Binder edits at the surface of a Flavobacteriaceae sigma-70 family factor

The target was a sigma-70 family RNA polymerase sigma factor from Flavobacteriaceae, possibly a single domain of the protein. All structures and binding outcomes described here were computed, and none was measured in an assay.

Target sequence: MVSKLKRSATISELLSLVVDKDDELAFSKLFKMLWQPLYVKAFNLLQSESIAEDVVQEIWVDFWNRRKTIKNENLEAYLFQAVTYKSYKELRDTKFTTSQLEVLEQIPAQEIEDNQIHYLEATKNRIDTVLDALPERCKEVFVLSRYHGMKNADISQELDISKRSVESYISRALKAIKENLVYFFVLIFFLK

Starting binder, an 87-residue minibinder with three helices: DDDKKDLDKALAKFFELGKYLIKALDDDDDDDEIIQILHILIQILLKALEILEKSKDDSEENKKEKRFLKVMIKITYPLYKLFQPPD

Predicted starting complex, target first:
Amino acid sequence: MVSKLKRSATISELLSLVVDKDDELAFSKLFKMLWQPLYVKAFNLLQSESIAEDVVQEIWVDFWNRRKTIKNENLEAYLFQAVTYKSYKELRDTKFTTSQLEVLEQIPAQEIEDNQIHYLEATKNRIDTVLDALPERCKEVFVLSRYHGMKNADISQELDISKRSVESYISRALKAIKENLVYFFVLIFFLK
Amino acid sequence: DDDKKDLDKALAKFFELGKYLIKALDDDDDDDEIIQILHILIQILLKALEILEKSKDDSEENKKEKRFLKVMIKITYPLYKLFQPPD
């Protein structure tokens, strides 16, 4: 514990030099001190030496470029969060496999206990409430896009409005959904 | 037990990444970022469910964990689809 506290104080001092003085030697020292723990985190997630190295390098480049605007006073926590996030993004696949889709689409409601079904109904009710509160055209565009799978160009032609208007309506609907769901997910992720 | 350790790692990743989802929703970040976070969360849920399905453990604790994962999938996957533009 004592050496962990001294290490944090040293990191804080070096961070100040990087931020206040653009001190490249201080940056190099921070890189050397933190490289191995960040690499281990990335490798454990990615299981690829080259990709893990690339992620860690990208984090340090991003930090240098954004050093004047970072508000997190704990550099170590900031960098571990960044490595974790970028490692997860490297794992992303833009689509699910056929095997995964079968699992995602086959979960029957009857395997869910009554107390858990309230969670699902609450989520559906929140989304439905948001959509019902939208202006009529905004809701119409969003439903065509997301529930009927129409591309923006096809919606534009179907409703005789510009593609930019279609994009704006979808963006407005998604913003309303985001605003409604923040507190719901806080309850899920922080109250478990 | 290696399966229990792998499950604990997956659940820890799920809750860690869930905090990034909240931040992205609250910051009104790019929809592509929210899609990416949801995709990864769902991948983690699928992995955790696969571990539990393989374990053949019939305990009530295992059954409760499976149901929790299934509920999280039924919440997150429809949201992923709502943010995902049509192909």
């Amino acid at each position: 514990m004592v050496s962990k506290l001294k290490r944090s104080a040293t990191i804080s001092e070096l961070l100040s030099l990087v931020v206040d003085k653009d001190d490249e030697l201080a940056f190099s020292k921070l890189f050397k001190m933190l490289w191995q723990p960040l690499y281990v985190k990335a490798f454990n997630l990615l299981q690829s030496e080259s990709i893990a190295e690339d992620v860690v390098q990208e984090i340090w480049v991003d930090f240098w470029n954004r050093r004047k605007t970072i508000k997190n006073e704990n550099l170590e926590a900031y960098l571990f969060q960044a490595v974790t996030y970028k490692s997860y993004k490297e794992l992303r696949d833009t689509k699910f496999t056929t095997s995964q889709l079968e699992v995602l689409e086959q979960i029957p409601a009857q395997e869910i206990e009554d107390n858990q079904i309230h969670y699902l109904e609450a989520t559906k009710n929140r989304i439905d409430t948001v959509l019902d509160a939208l202006p009529e055209r905004c809701k119409e565009v969003f439903v065509l896009s997301r529930y009927h799978g129409m591309k923006n160009a096809d919606i534009s032609q179907e409703l005789d409005i510009s593609k930019r208007s279609v994009e704006s309506y979808i963006s407005r609907a998604l913003k309303a959904i985001k605003e409604n769901l923040v507190y719901f997910f806080v309850l899920i992720f922080f109250l478990k | 037990d290696d399966d229990k350790k792998d499950l604990d790692k997956a659940l820890a990743k799920f809750f860690e990444l869930g905090k990034y989802l909240i931040k992205a929703l609250d910051d009104d970040d790019d929809d592509d970022e929210i899609i990416q976070i949801l995709h990864i969360l769902i991948q983690i849920l699928l992995k955790a469910l696969e571990i539990l399905e393989k374990s053949k453990d019939d305990s009530e604790e295992n059954k409760k964990e499976k149901r929790f994962l299934k509920v999280m999938i039924k919440i997150t996957y429809p949201l992923y689809k709502l943010f995902q533009p049509p192909d």

The site was broad and mostly helical. It included the target's aromatic Y85, Y88 and F96, a stretch from Q100 to L120 mixing aliphatic and polar residues, and a largely hydrophobic C-terminal region from L174 onward. Each mutant was made from the best design so far, termed the working design, and compared with it. Edited positions always belong to the binder, and their contact partners to the target.

(1) With F68K, in helix 3, predicted affinity went up. The phenylalanine had only grazed Q116, and the lysine lay just as loosely against Q116, L191 and K192. In helix 1, binder F14 exchanged F189 for F185 and I188. Removing a poorly buried aromatic ring may have helped, although the contacts offered no clear explanation. This mutant became the working design.

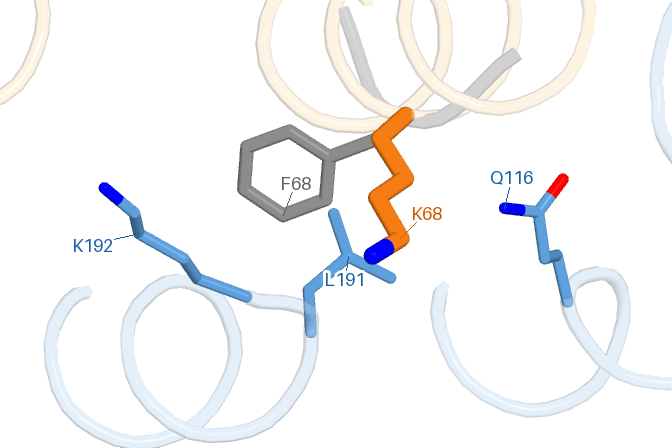
F68K near target Q116, L191 and K192, with the old side chain in gray, the new one in orange and target residues in blue. Each close-up shows one of several predicted models, with close polar atoms joined by dashes; the text counts only contacts that most of the models share.

(2) With K19E and Y20E in helix 1 and Q36A in helix 2, engagement with the target likely remained steady. Position 19 had no lasting partner with either charge. Glutamate 20 gave up the tyrosine's packing on Q81 and Y85, while alanine 36 replaced a hydrogen bond to K89 and contact with R92 by packing on Y88. The edits were not kept.

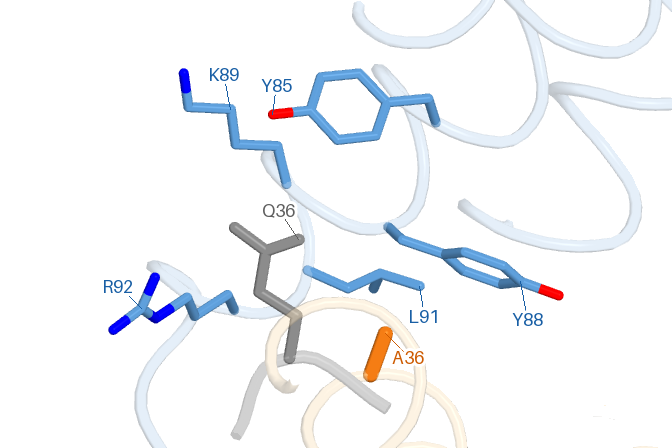
Q36A with target Y85, Y88, K89 and R92.

(3) D2K, Y20E and Q84A together were predicted to be affinity-neutral and were set aside. Position 2, at the N-terminus, made no stable contact before or after, and glutamate 20 only brushed K41. In the C-terminal loop, alanine 84 preserved the hydrogen bond to R146, which used the binder's backbone and needed no glutamine side chain.

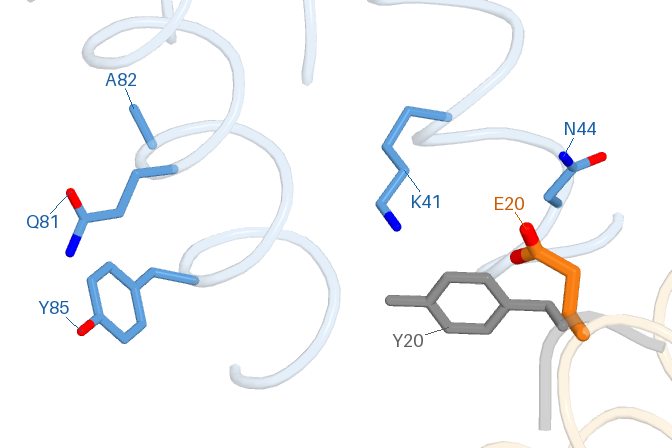
Y20E with target K41, Q81, A82 and Y85.

(4) Carrying D30S in a loop and R67S and K70L in helix 3, the mutant was probably a stronger binder than the working design. Position 30 stayed clear of the target. Serine 67 traded the arginine's salt bridge with E113 for hydrogen bonds to Q116 and the E113 backbone. Leucine 70 packed on I107 and E111, while binder K66 took over the salt bridge to E111 and binder V71 gained Y119 and L120. Shorter side chains may have let the helix sit closer, but no single edit could be credited. All three were carried forward.

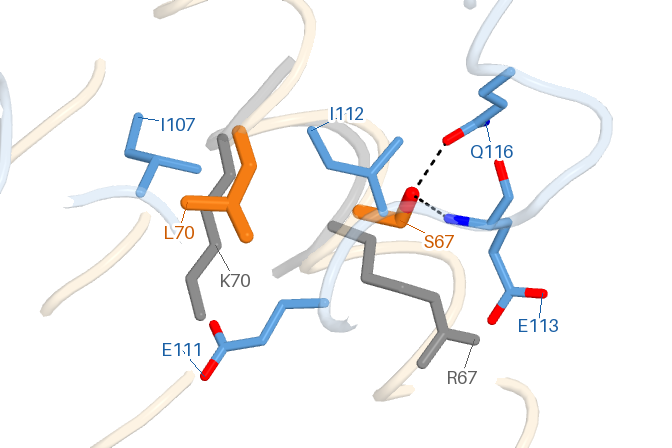
R67S and K70L with target I107, E111, I112, E113 and Q116.

(5) K74A, in helix 3, had no appreciable effect on predicted binding and was not adopted. The lysine had packed on I107 and L120, and the alanine retained only L120. Binder L70 gained contacts with P108 and I112, perhaps compensating.

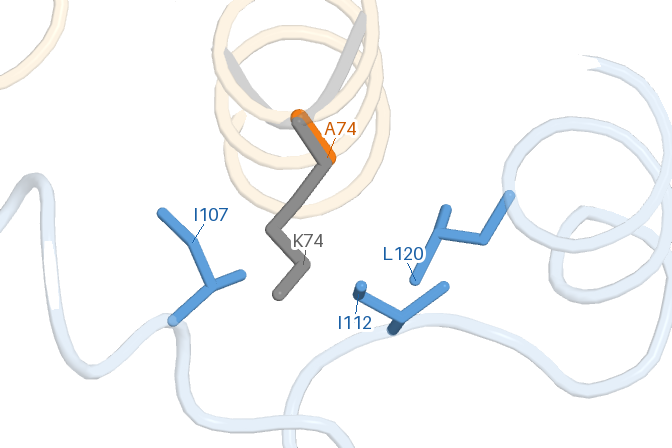
K74A with target I107, I112 and L120.

(6) For Y20E alone, predicted affinity stayed about the same. Packing on Q81, A82 and Y85 gave way to a salt bridge with K41, while binder E16 lost its own bridge to that lysine. One acid thus appeared to replace another, and the aromatic ring seemed dispensable. The working design was unchanged.

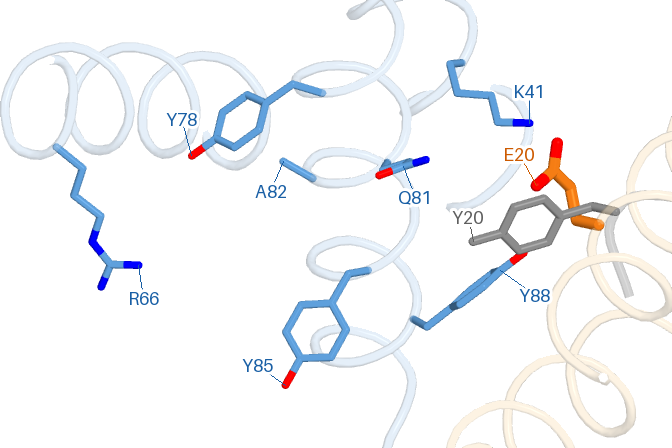
Y20E with target K41, Q81, A82 and Y85.

(7) With E16D and L21F in helix 1, plus Q36A, engagement likely held steady. Aspartate 16 lost the contacts with K41 and T84, and phenylalanine 21 packed on L181 and F185 as leucine had. Alanine 36 exchanged hydrogen bonds to Y85 and K89 for packing on Y88. None was retained.

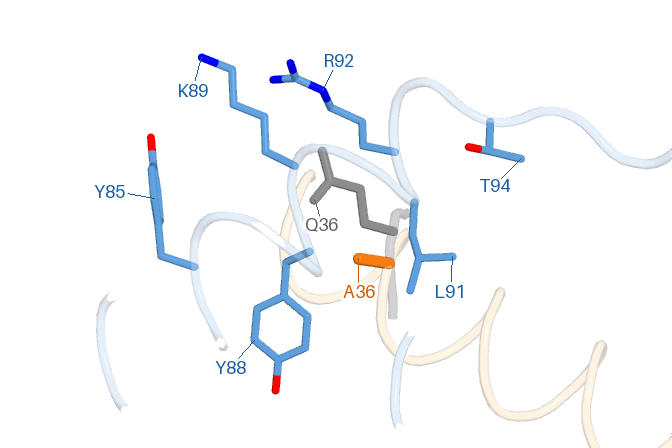
Q36A with target Y85, Y88 and K89.

(8) F83Y, at the end of helix 3, was modelled as an affinity-neutral change and was not kept. The ring still packed on L174 and I177, while packing on K178 gave way to hydrogen bonds with the backbone of L174 and K178. These bonds may only have repaid the cost of removing water from the new hydroxyl.

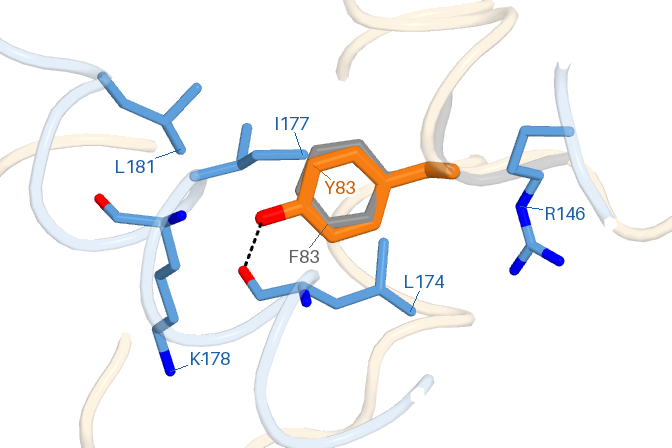
F83Y with target L174, I177 and K178.

(9) Carrying E16D alone, the mutant probably bound no differently from the working design, which was retained. Aspartate, one methylene shorter, kept neither the salt bridge to K41 nor the hydrogen bond and packing with T84. These interactions apparently contributed little, as is common for polar pairs that compete with water.

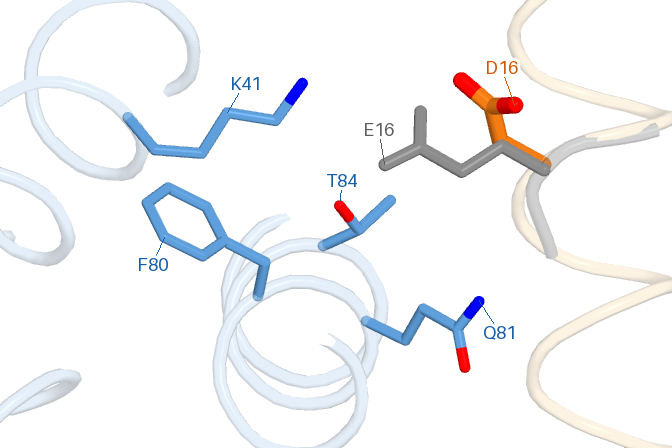
E16D with target K41 and T84.

(10) D1S had no notable predicted effect and was dropped. Neither residue made a lasting contact from the N-terminus, so removing the charge altered no direct interaction.

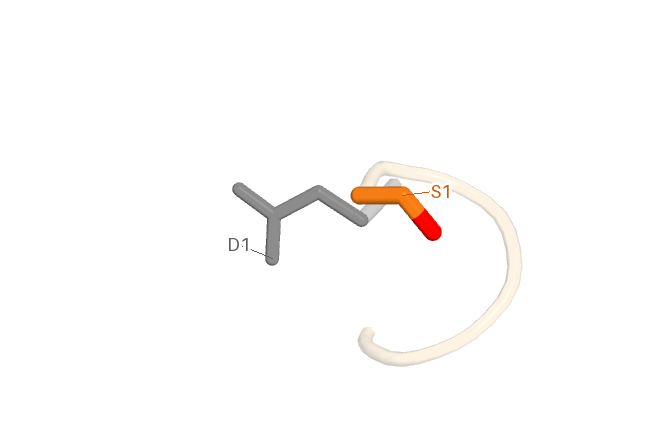
D1S, with no target residue close enough to be drawn.

(11) With K13R in helix 1 and S67W and I73N in helix 3, predicted affinity fell sharply. Previously, lysine 13 had packed on Y88, serine 67 had hydrogen-bonded to E113 and Q116, and isoleucine 73 had packed on I107. The mutant could not be placed reliably on the target, so its contacts were unknown. Tryptophan may have crowded the site, or asparagine may have weakened the helix and its hydrophobic face, but no edit was isolated. All were discarded.

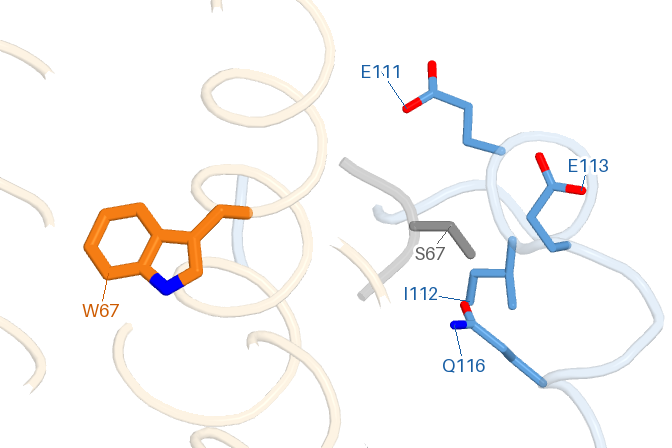
S67W, laid onto the working design's pose, with target E111, I112, E113 and Q116.

(12) With K19H, engagement likely remained as before. Lysine and histidine both made only glancing contact with Q81, consistent with a position on the margin of the interface. The edit was not carried forward.

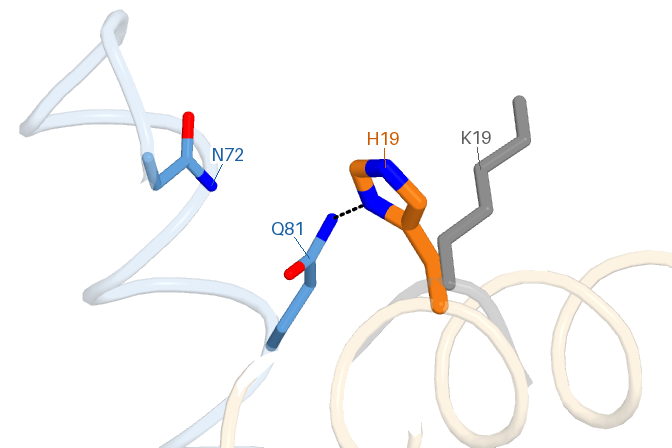
K19H with target N72 and Q81.

(13) Q43N in helix 2, with Y77F and F83Y in helix 3, was computed to be affinity-neutral. The shorter asparagine 43 lost the hydrogen bond to Q100 and most contact with F96. Phenylalanine 77 kept its packing on L104 and E105 but could not hydrogen-bond to E105, and tyrosine 83 again bonded to the target backbone. The set was not adopted.

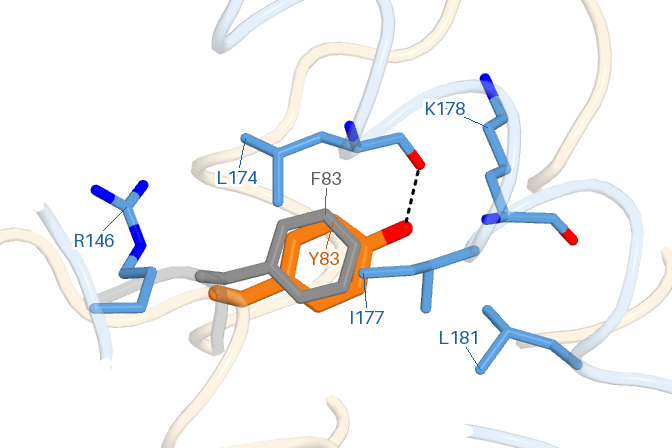
F83Y with target L174, I177 and K178.

(14) Carrying I75Q, in helix 3, the mutant was probably a weaker binder than the working design. Isoleucine had packed on F184 and I188. Glutamine kept I188 and hydrogen-bonded to T123, but lost F184. Binder E16 also lost its contacts, though that had been tolerated before. The likelier cause was a polar amide in hydrophobic surroundings, and isoleucine was retained.

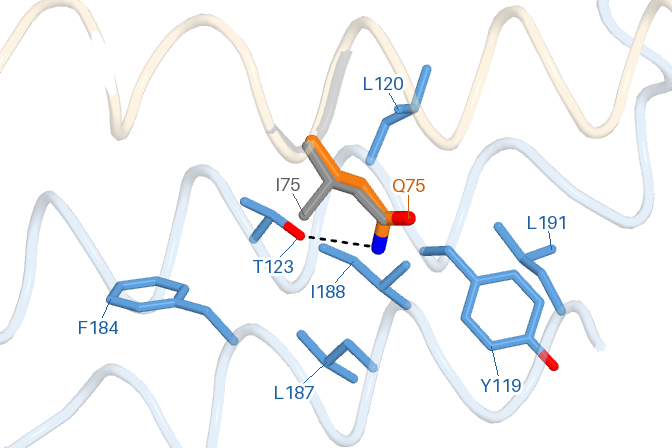
I75Q with target T123, F184 and I188.

(15) L46M in helix 2, with S67H and Q84E, had essentially no predicted effect and was not kept. Methionine 46 lost F96 but still packed on Q100, V103 and L104, and glutamate 84 preserved the backbone bond to R146. Histidine 67 replaced the serine's hydrogen bonds with new ones to E113 and the E111 backbone, suggesting that a larger polar residue could fit here.

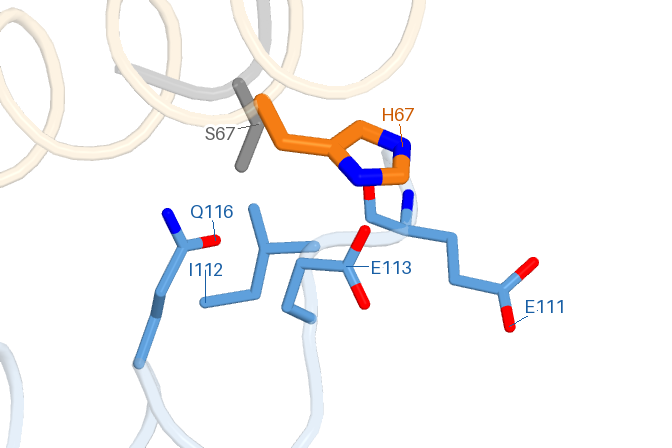
S67H with target E111, I112, E113 and Q116.

(16) With D31S in helix 2 and K68D and P78Q in helix 3, predicted affinity stayed about the same. Serine 31 lost the salt bridge to K178, aspartate 68 gained a hydrogen bond to Q116, and glutamine 78 packed on I127, which proline had only grazed. Tolerance of the charge reversal hinted that position 68 did not need a positive charge. These edits were also left behind.

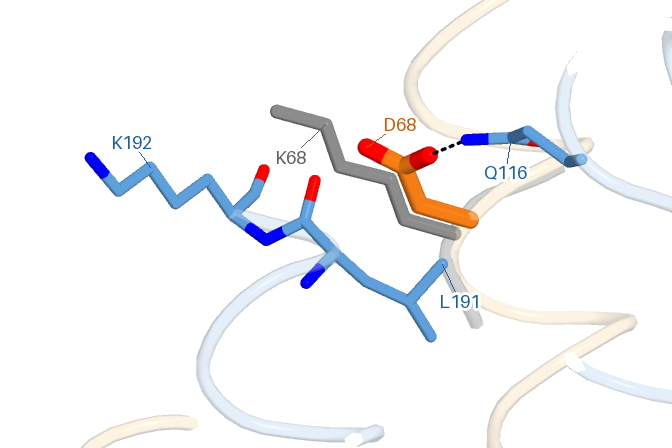
K68D with target Q116, L191 and K192.

The best design overall was mutant 4, which combined D30S, R67S, F68K and K70L. Its interface was modelled with confidence, and it was predicted to bind far better than the starting design.

Final sequence: DDDKKDLDKALAKFFELGKYLIKALDDDDSDDEIIQILHILIQILLKALEILEKSKDDSEENKKEKSKLLVMIKITYPLYKLFQPPD

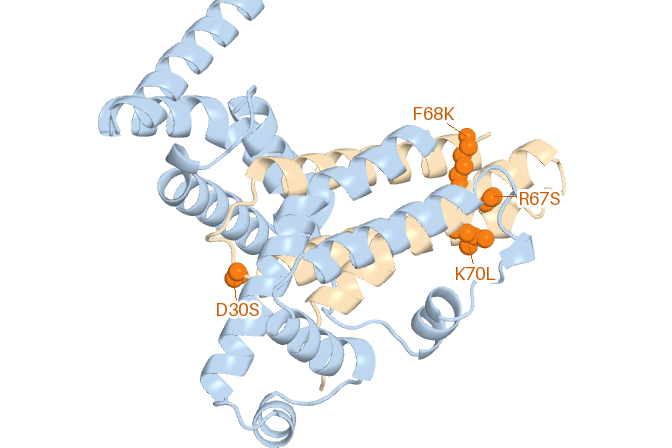
The final complex, with the target in pale blue, the binder in pale orange and side chains that differ from the start as orange spheres.

The predictions favored a hydrophobic face on binder helix 3, most clearly an aliphatic residue at position 75 against target F184 and I188. Binder V71, M72, L79 and L82 extended this face, F14, F15 and I22 covered the target's C-terminal helix, and I42 packed on target F96 and L104, although none of these was varied. An aromatic ring suited position 83, beside target L174 and I177. Along target I107 to Q116, the favored combination was a small polar residue at binder position 67 and leucine at 70, with a polar residue in place of phenylalanine at 68. Polar contacts from binder positions 16, 31, 36, 43 and 77 could be lost in the combinations tried, and positions 1, 2, 19, 20, 74 and 84 were also tolerant. The changes to avoid, according to the predictions, were glutamine at 75 and the combination of K13R, S67W and I73N.